# Designing a nanobody against Bcer98_3021

The target is the UPF0178 protein Bcer98_3021 from Bacillus cytotoxicus.

Target sequence: MQNISKILVDADACPVKDEIVQIGTKFHVEILFVASYAHRSRKQQGNWIYVDSEQDEVDFYIYKHAKATDLVITQDMGLAGLLVKKGVYVLSPRGKFVTDEQMDTILYSRYVSAKLRRQGTYTKGPKSFSKQDRQSFLTSLEKILSNYKGIL

Starting nanobody, numbered sequentially along the chain: EVQLVESGGGVVQPGGSLRLSCAASGFTLGRYSMYWYRQAAGIERELIAYIYRRIGTIYVDSVKGRFTISRDNSENTMYLQMNSLRAEDTGLYYCARDGGGAGGGSREFGNPDHWGQGTLVTVSS

All structures and effects on binding described here are computed, not measured.

## CDR2 and the middle of CDR3

The first candidate, G56A in CDR2, is predicted to weaken binding. The binder's G56 only grazes target L82, yet with alanine there the nanobody has no reliable placement on the target. The loop may need the backbone angles that glycine allows, or may lack room for a methyl group. The starting design remains the current lead.

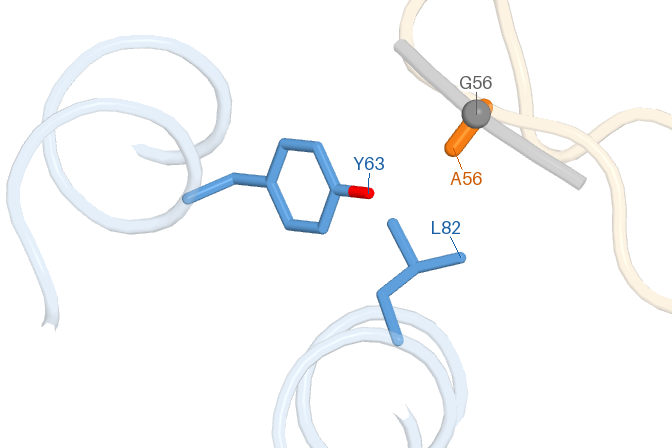
G56A in the binder beside target Y63 and L82, with the old side chain in gray, the new one in orange and target residues in blue. In every panel, a dashed line is a polar contact in that particular model; the discussion ignores those that don't recur across predictions.

G103D, in the glycine-rich stretch of CDR3, probably ranks lower and is left behind. The glycine brushes target Q55, whereas the aspartate finds no lasting partner and the nanobody shifts. Binder R31 gains a hydrogen bond to target Q55, but binder Y37 leaves target Y111, and binder E44 swaps its salt bridge from target K115 to R118. Any cost may come from this wider rearrangement.

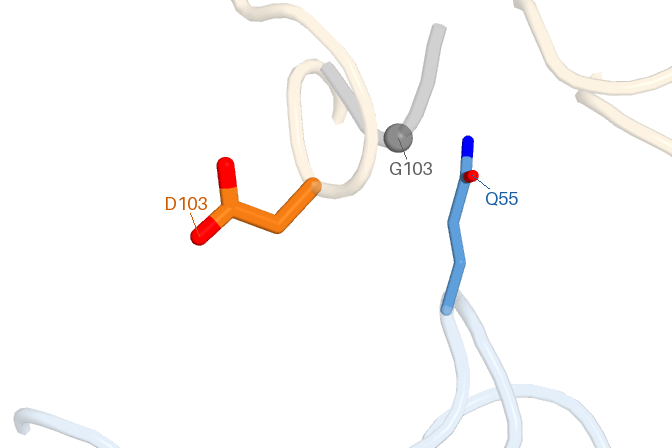
The binder mutation G103D, shown with target Q55.

Together, Y52M and I55K in CDR2 are predicted to weaken binding severely. In the current lead, Y52 hydrogen-bonds to target D59 and D76 and rests against G78, L79 and L82, while binder I55 nestles among target D56, D59, F60, Y63 and L82. The double mutant yields no trustworthy complex. Putting a charge into a largely hydrophobic site while removing the neighbouring ring is a plausible cause, though the effects cannot be separated.

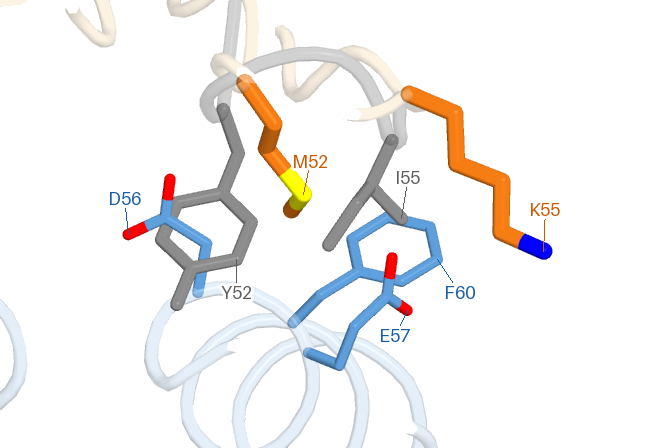
Y52M and I55K with target D56, E57 and F60, the old binder superimposed on the new pose.

Y52N alone is predicted to be harmless, but brings no gain and is not kept. Asparagine retains contact with target L82 and gives up the tyrosine's hydrogen bonds to target D59 and D76. The nanobody resettles, with its S33 bonding to target D56 and its R53 trading a salt bridge with target D59 for a bond to the backbone of target Q55. These new contacts may compensate for the missing ring.

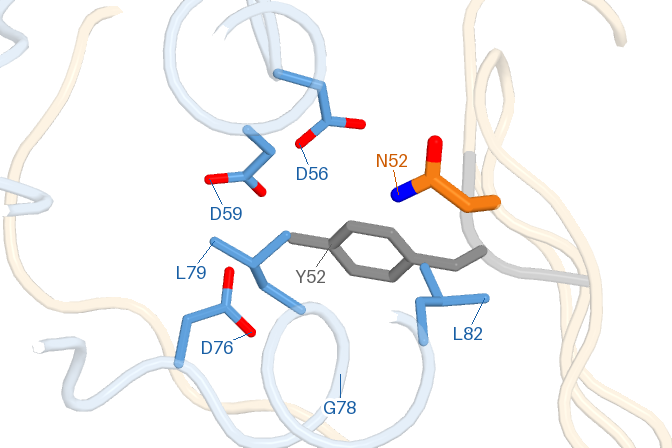
Y52N in the binder, with target D56, D59, D76, G78, L79 and L82.

The CDR2 pair G56V and I58Q ranks far lower than the current lead. Binder I58 had been lying against target G81, L82 and K85, with binder G56 at the edge of the same leucine, and now no dependable binding mode emerges. Since even alanine is poorly tolerated at position 56, the branched valine is a reasonable suspect, although the glutamine may contribute.

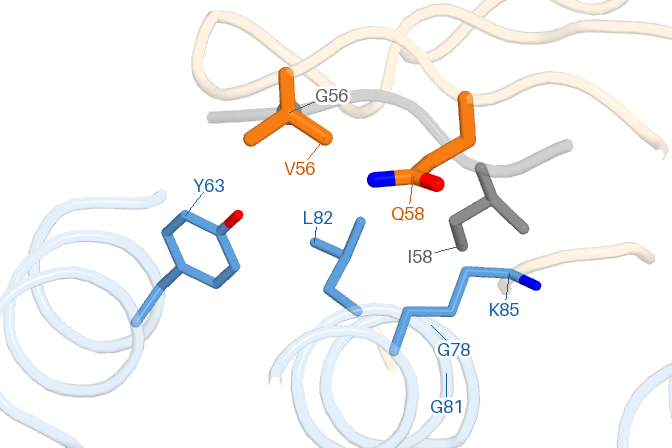
G56V and I58Q in the binder, with target Y63, G78, G81, L82 and K85.

Combining I58N with G103D is predicted to strengthen binding, and this candidate becomes the current lead. Where isoleucine simply leaned on the target helix, N58 hydrogen-bonds to the backbone of target G81. A glycine leaves the helix backbone exposed, which can suit a short amide. Binder D103 again has no stable partner. Elsewhere, binder E44 gains contacts with target Y108 and Y111, and binder K64 no longer sits near the like charge of target K85. Because G103D alone is probably harmful, I58N is the likelier source of the gain, but both mutations are carried forward.

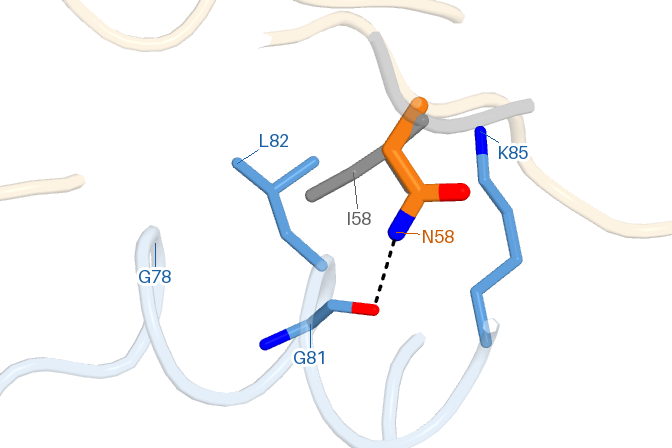
I58N in the binder, with target G78, G81, L82 and K85.

## Along the CDR3 loop

A102L leaves the ranking essentially unchanged. The alanine only skims target Q55, and the leucine bonds to that residue through its backbone, as does binder G100. A main-chain bond makes no direct use of the larger hydrophobic side chain, which may be why leucine offers no advantage. The current lead keeps A102.

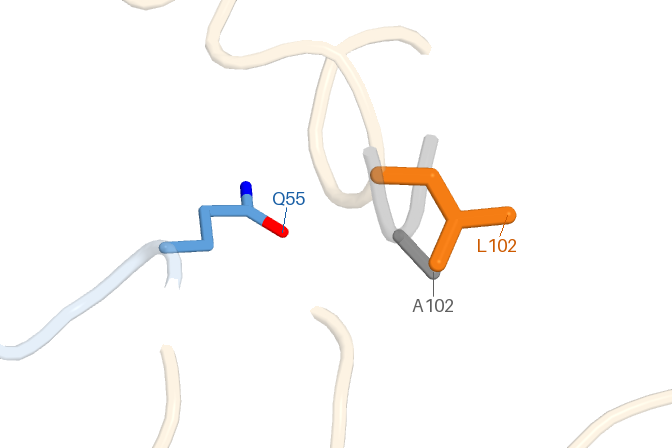
A102L in the binder, next to target Q55.

One residue earlier, G101T is predicted to be neutral. The glycine's faint contact with target Q55 disappears, and threonine puts nothing steady in its place. Binder R107 gains salt bridges to target D10 and D59 while binder R54 loses its bridge to target D56, so the indirect changes may roughly cancel. The mutation is not retained.

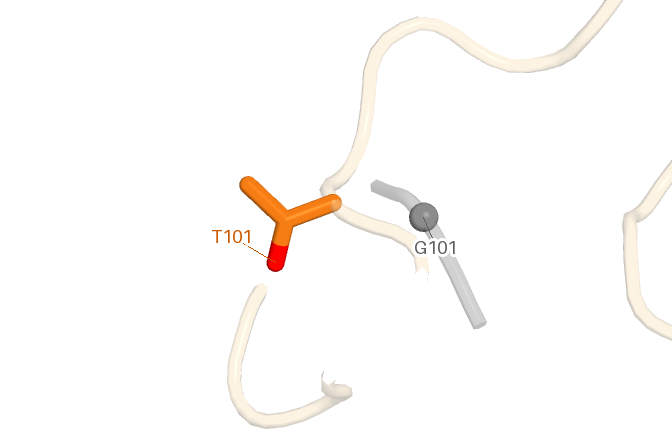
G101T in the binder, with no target residue near enough to draw.

Near the end of CDR3, P112Y is predicted to be harmful. The proline sits lightly by target Y111 and R118, whereas tyrosine presses against target A114 and the nanobody moves. Binder Y35 picks up target R110, but binder Y37 comes off target Y111, and binder E44 loses its contact with target Y108 and its hydrogen bond to Y111. The added bulk, or the loss of proline's rigidity, seems to unseat the framework from this helix.

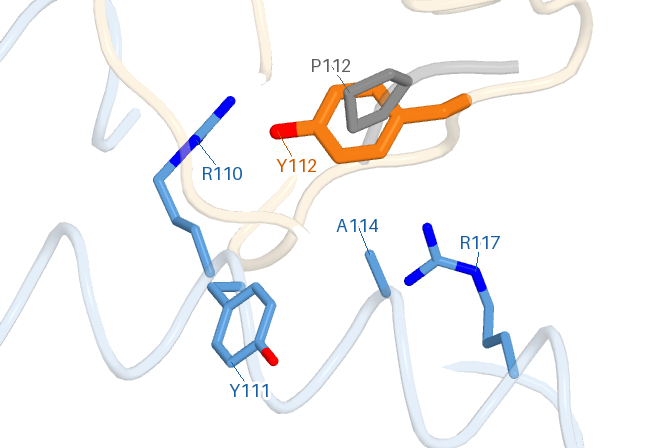
P112Y in the binder, with target R110, Y111, A114 and R117.

G101Y ranks about level with the current lead and is not adopted. A glancing contact with target Q55 becomes a hydrogen bond from the binder's backbone, and binder R54 settles against target F60, but the new ring finds no steady seat. With glycine, threonine and tyrosine all faring alike, position 101 appears to depend little on its side chain.

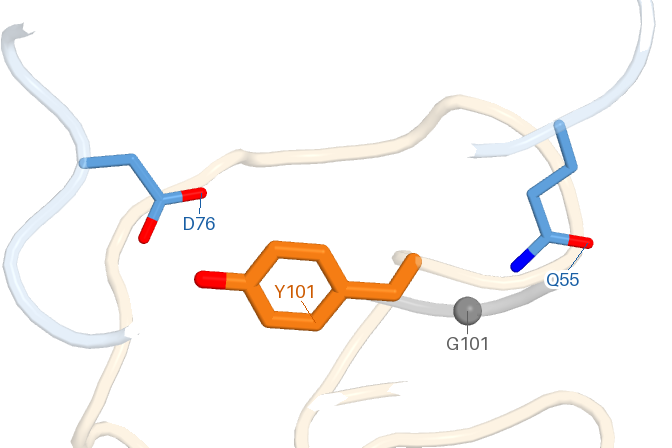
G101Y in the binder, with target Q55 and D76.

Trimming a side chain with A102G is predicted to make no real difference. The light touch on target Q55 is gone, and binder R53 engages that glutamine at the expense of its salt bridge to target D59. Neither enlarging nor removing the methyl group matters much, suggesting that it carries little of the interface. The current lead stands.

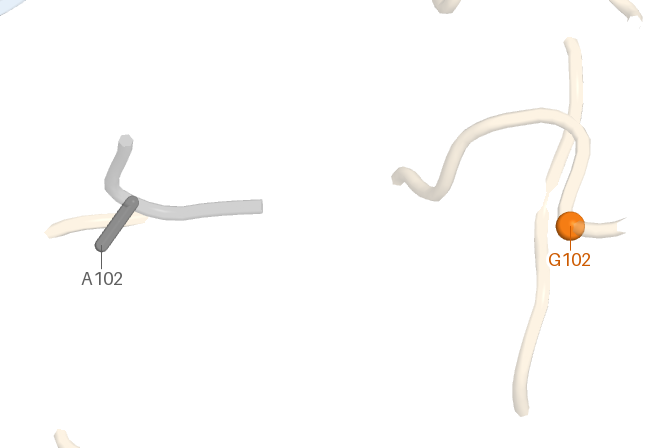
A102G with the old binder superimposed on the new pose, and no target residue near enough to draw.

## The CDR loops along the target's helices

The candidate carrying N58Q in CDR2 and G104H in CDR3 ranks lower. Glutamine preserves the hydrogen bond to the backbone of target G81, and histidine, replacing a glycine with no regular partner, bonds to target D10, D59 and D76. However, binder T57 loses its backbone bond to target K85, and binder K64 its salt bridge to target D100. The longer amide may displace that edge of the interface, or the histidine may poorly repay the cost of stripping water from the aspartates. Neither mutation can be blamed alone.

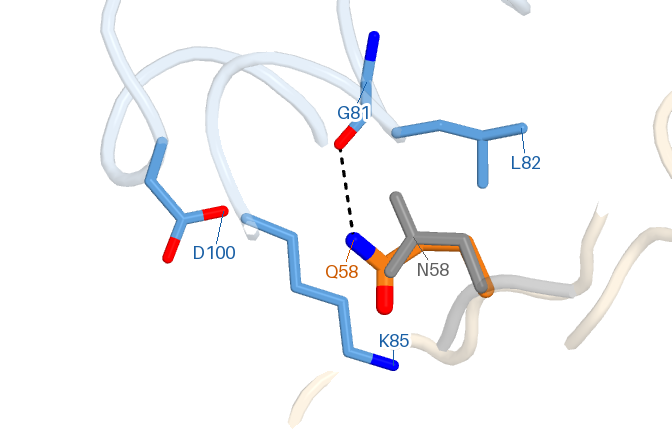
N58Q in the binder, with target G81, L82, K85 and D100.

N58M is predicted to weaken binding. Methionine lies along target K85 but cannot reproduce the amide's hydrogen bond to target G81. Binder Y59 and D61 also engage that lysine, while binder Y52 loses its close fit against target D59 and D76. This supports the idea that position 58 is best served by a side chain that is both short and polar.

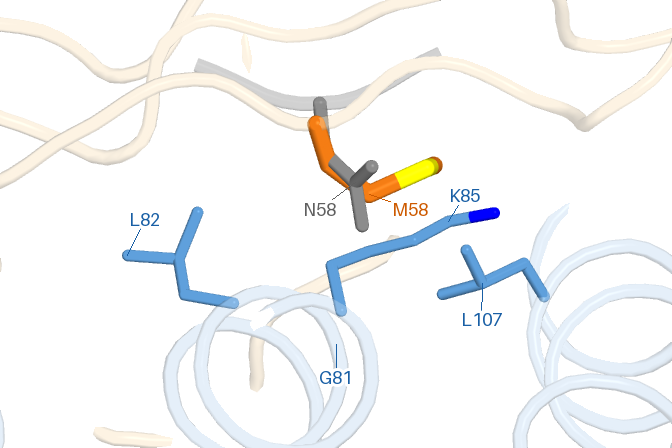
N58M in the binder, with target G81, L82, K85 and L107.

S33T in CDR1, paired with A102P in CDR3, is predicted to be harmful. Neither serine nor threonine at 33 holds on to the target, and the proline only brushes target Q55 and D56, so the local contacts explain little. Farther away, binder Y37 and W115 both lose target Y111, although binder R45 gains a backbone bond to it. Altered loop shapes may be disturbing the framework contacts, but which mutation is responsible is unclear.

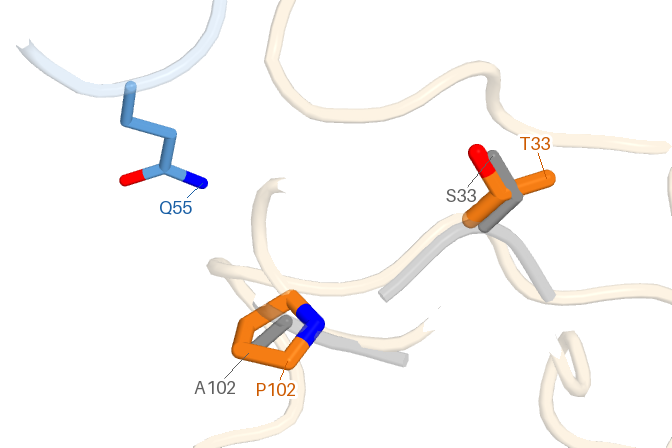
S33T and A102P in the binder, with target Q55.

With R107Q in CDR3, predicted binding stays about the same, and the current lead is unchanged. The backbone hydrogen bond to target R110 survives, and glutamine adds a bond to target Q75. The arginine was interacting through its main chain, which may explain why its charge is dispensable here.

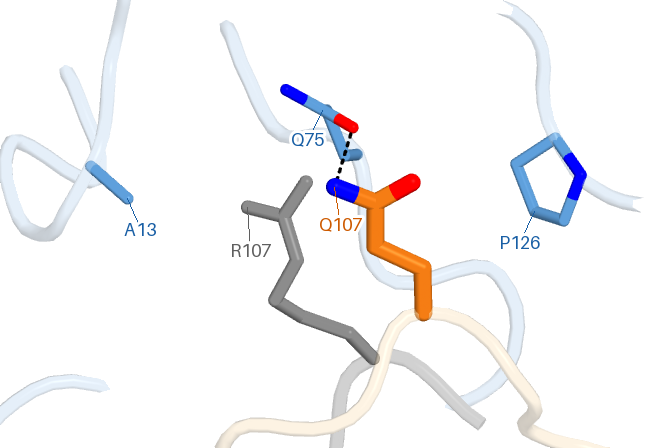
R107Q in the binder, with target A13, Q75 and P126.

## The surface around target D59

I55F in CDR2 ranks slightly higher and becomes the current lead. Phenylalanine touches the same target residues as the isoleucine it replaces: D59, F60, Y63 and L82. An aromatic ring probably fills this mostly aromatic and aliphatic patch a little more completely, consistent with a small gain that involves no new partner.

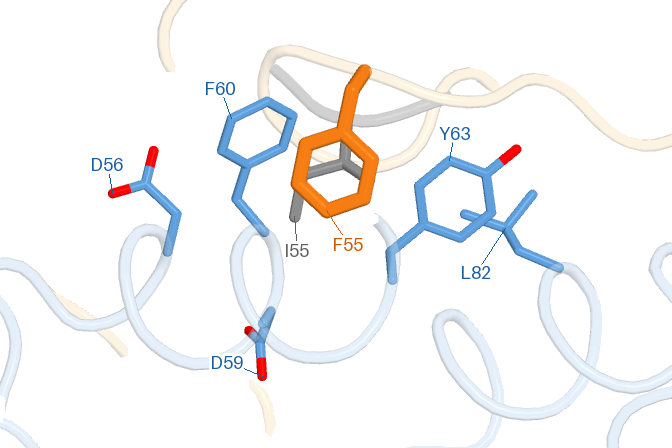
I55F in the binder, with target D56, D59, F60, Y63 and L82.

Added to that design, G105R in CDR3 is predicted to strengthen binding and is carried forward. The glycine had no persistent contact, while arginine forms salt bridges with target D10, D59 and D76. These aspartates converge from a strand, a helix and a loop, and a long side chain ending in a broad, positive guanidinium group is well suited to meet them. H104 reached the same cluster in a lower-ranking double mutant, so a full charge delivered without disturbing other contacts may be what counts.

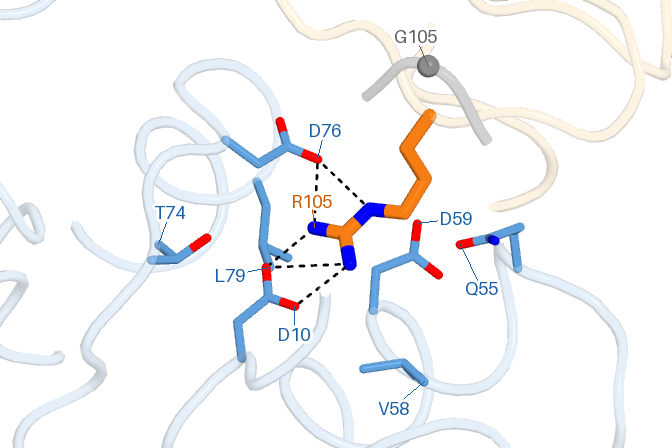
G105R in the binder, with target D10, Q55, V58, D59, T74, D76 and L79.

Y52N together with R54T, both in CDR2, ranks far lower than the current lead. Binder Y52 had been bonding to target D59 and D76 and covering G78, L79 and L82, while binder R54 had no consistent partner. After the mutations, no convincing complex is predicted. Y52N was harmless in the starting design, where the nanobody shifted, and such a shift may be harder with F55 and R105 in place. Alternatively, losing R54's charge near an acidic surface may matter, and this candidate cannot distinguish the two.

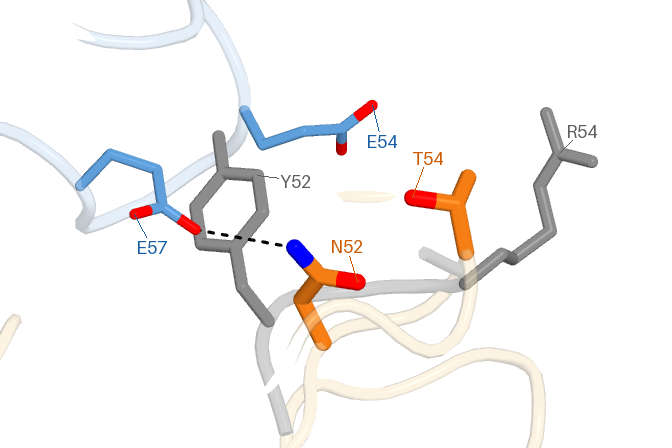
Y52N and R54T with target E54 and E57, the old binder superimposed on the new pose.

## The whole interface

The best design carries I55F, I58N, G103D and G105R. It ranks far higher than the starting nanobody, and its interface is predicted with confidence.

Final sequence: EVQLVESGGGVVQPGGSLRLSCAASGFTLGRYSMYWYRQAAGIERELIAYIYRRFGTNYVDSVKGRFTISRDNSENTMYLQMNSLRAEDTGLYYCARDGGGADGRSREFGNPDHWGQGTLVTVSS

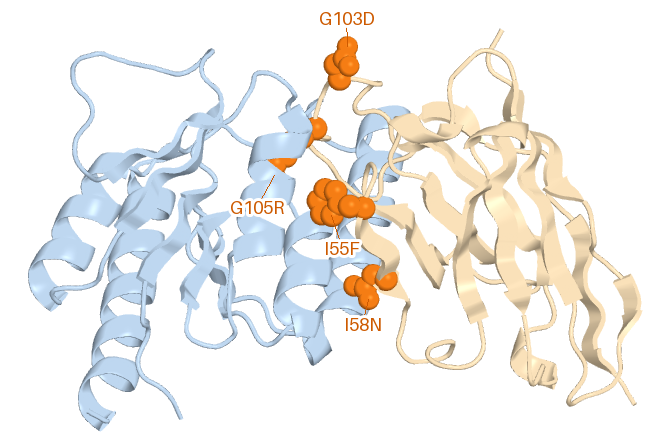
The final complex, with the target in pale blue, the binder in pale orange and the side chains that differ from the start as orange spheres.

The predictions favor a binder that answers the target's acidic cluster of D10, D59 and D76 with a long, positive side chain, here arginine at 105. Beside it, they favor a hydrophobic residue at binder position 55 against target F60, Y63 and L82, with phenylalanine slightly ahead of isoleucine. At binder position 58 the apparent preference is asparagine, a short amide that reaches the backbone of target G81. Binder Y52 spans the acidic and hydrophobic patches and is safest retained, even though asparagine is tolerated there in the starting design.

The modelled interface also rests on binder residues that were never mutated. F109 lies against target M77, G78 and L107, and the nanobody's framework residues Y37, E44, R45, L47 and W115 line the target helix from L107 to K115. Several lower-ranking candidates loosen this framework contact, particularly around target Y111.

The predictions argue against replacing the binder's G56, putting methionine at 58 or putting tyrosine at 112. Lysine at 55 and proline at 102 are also suspect, though each appears only in a double mutant. The single mutations at binder positions 101, 102 and 107 change little. A new side chain is most promising where it meets complementary chemistry on the target and leaves the existing CDR2 and framework contacts in place.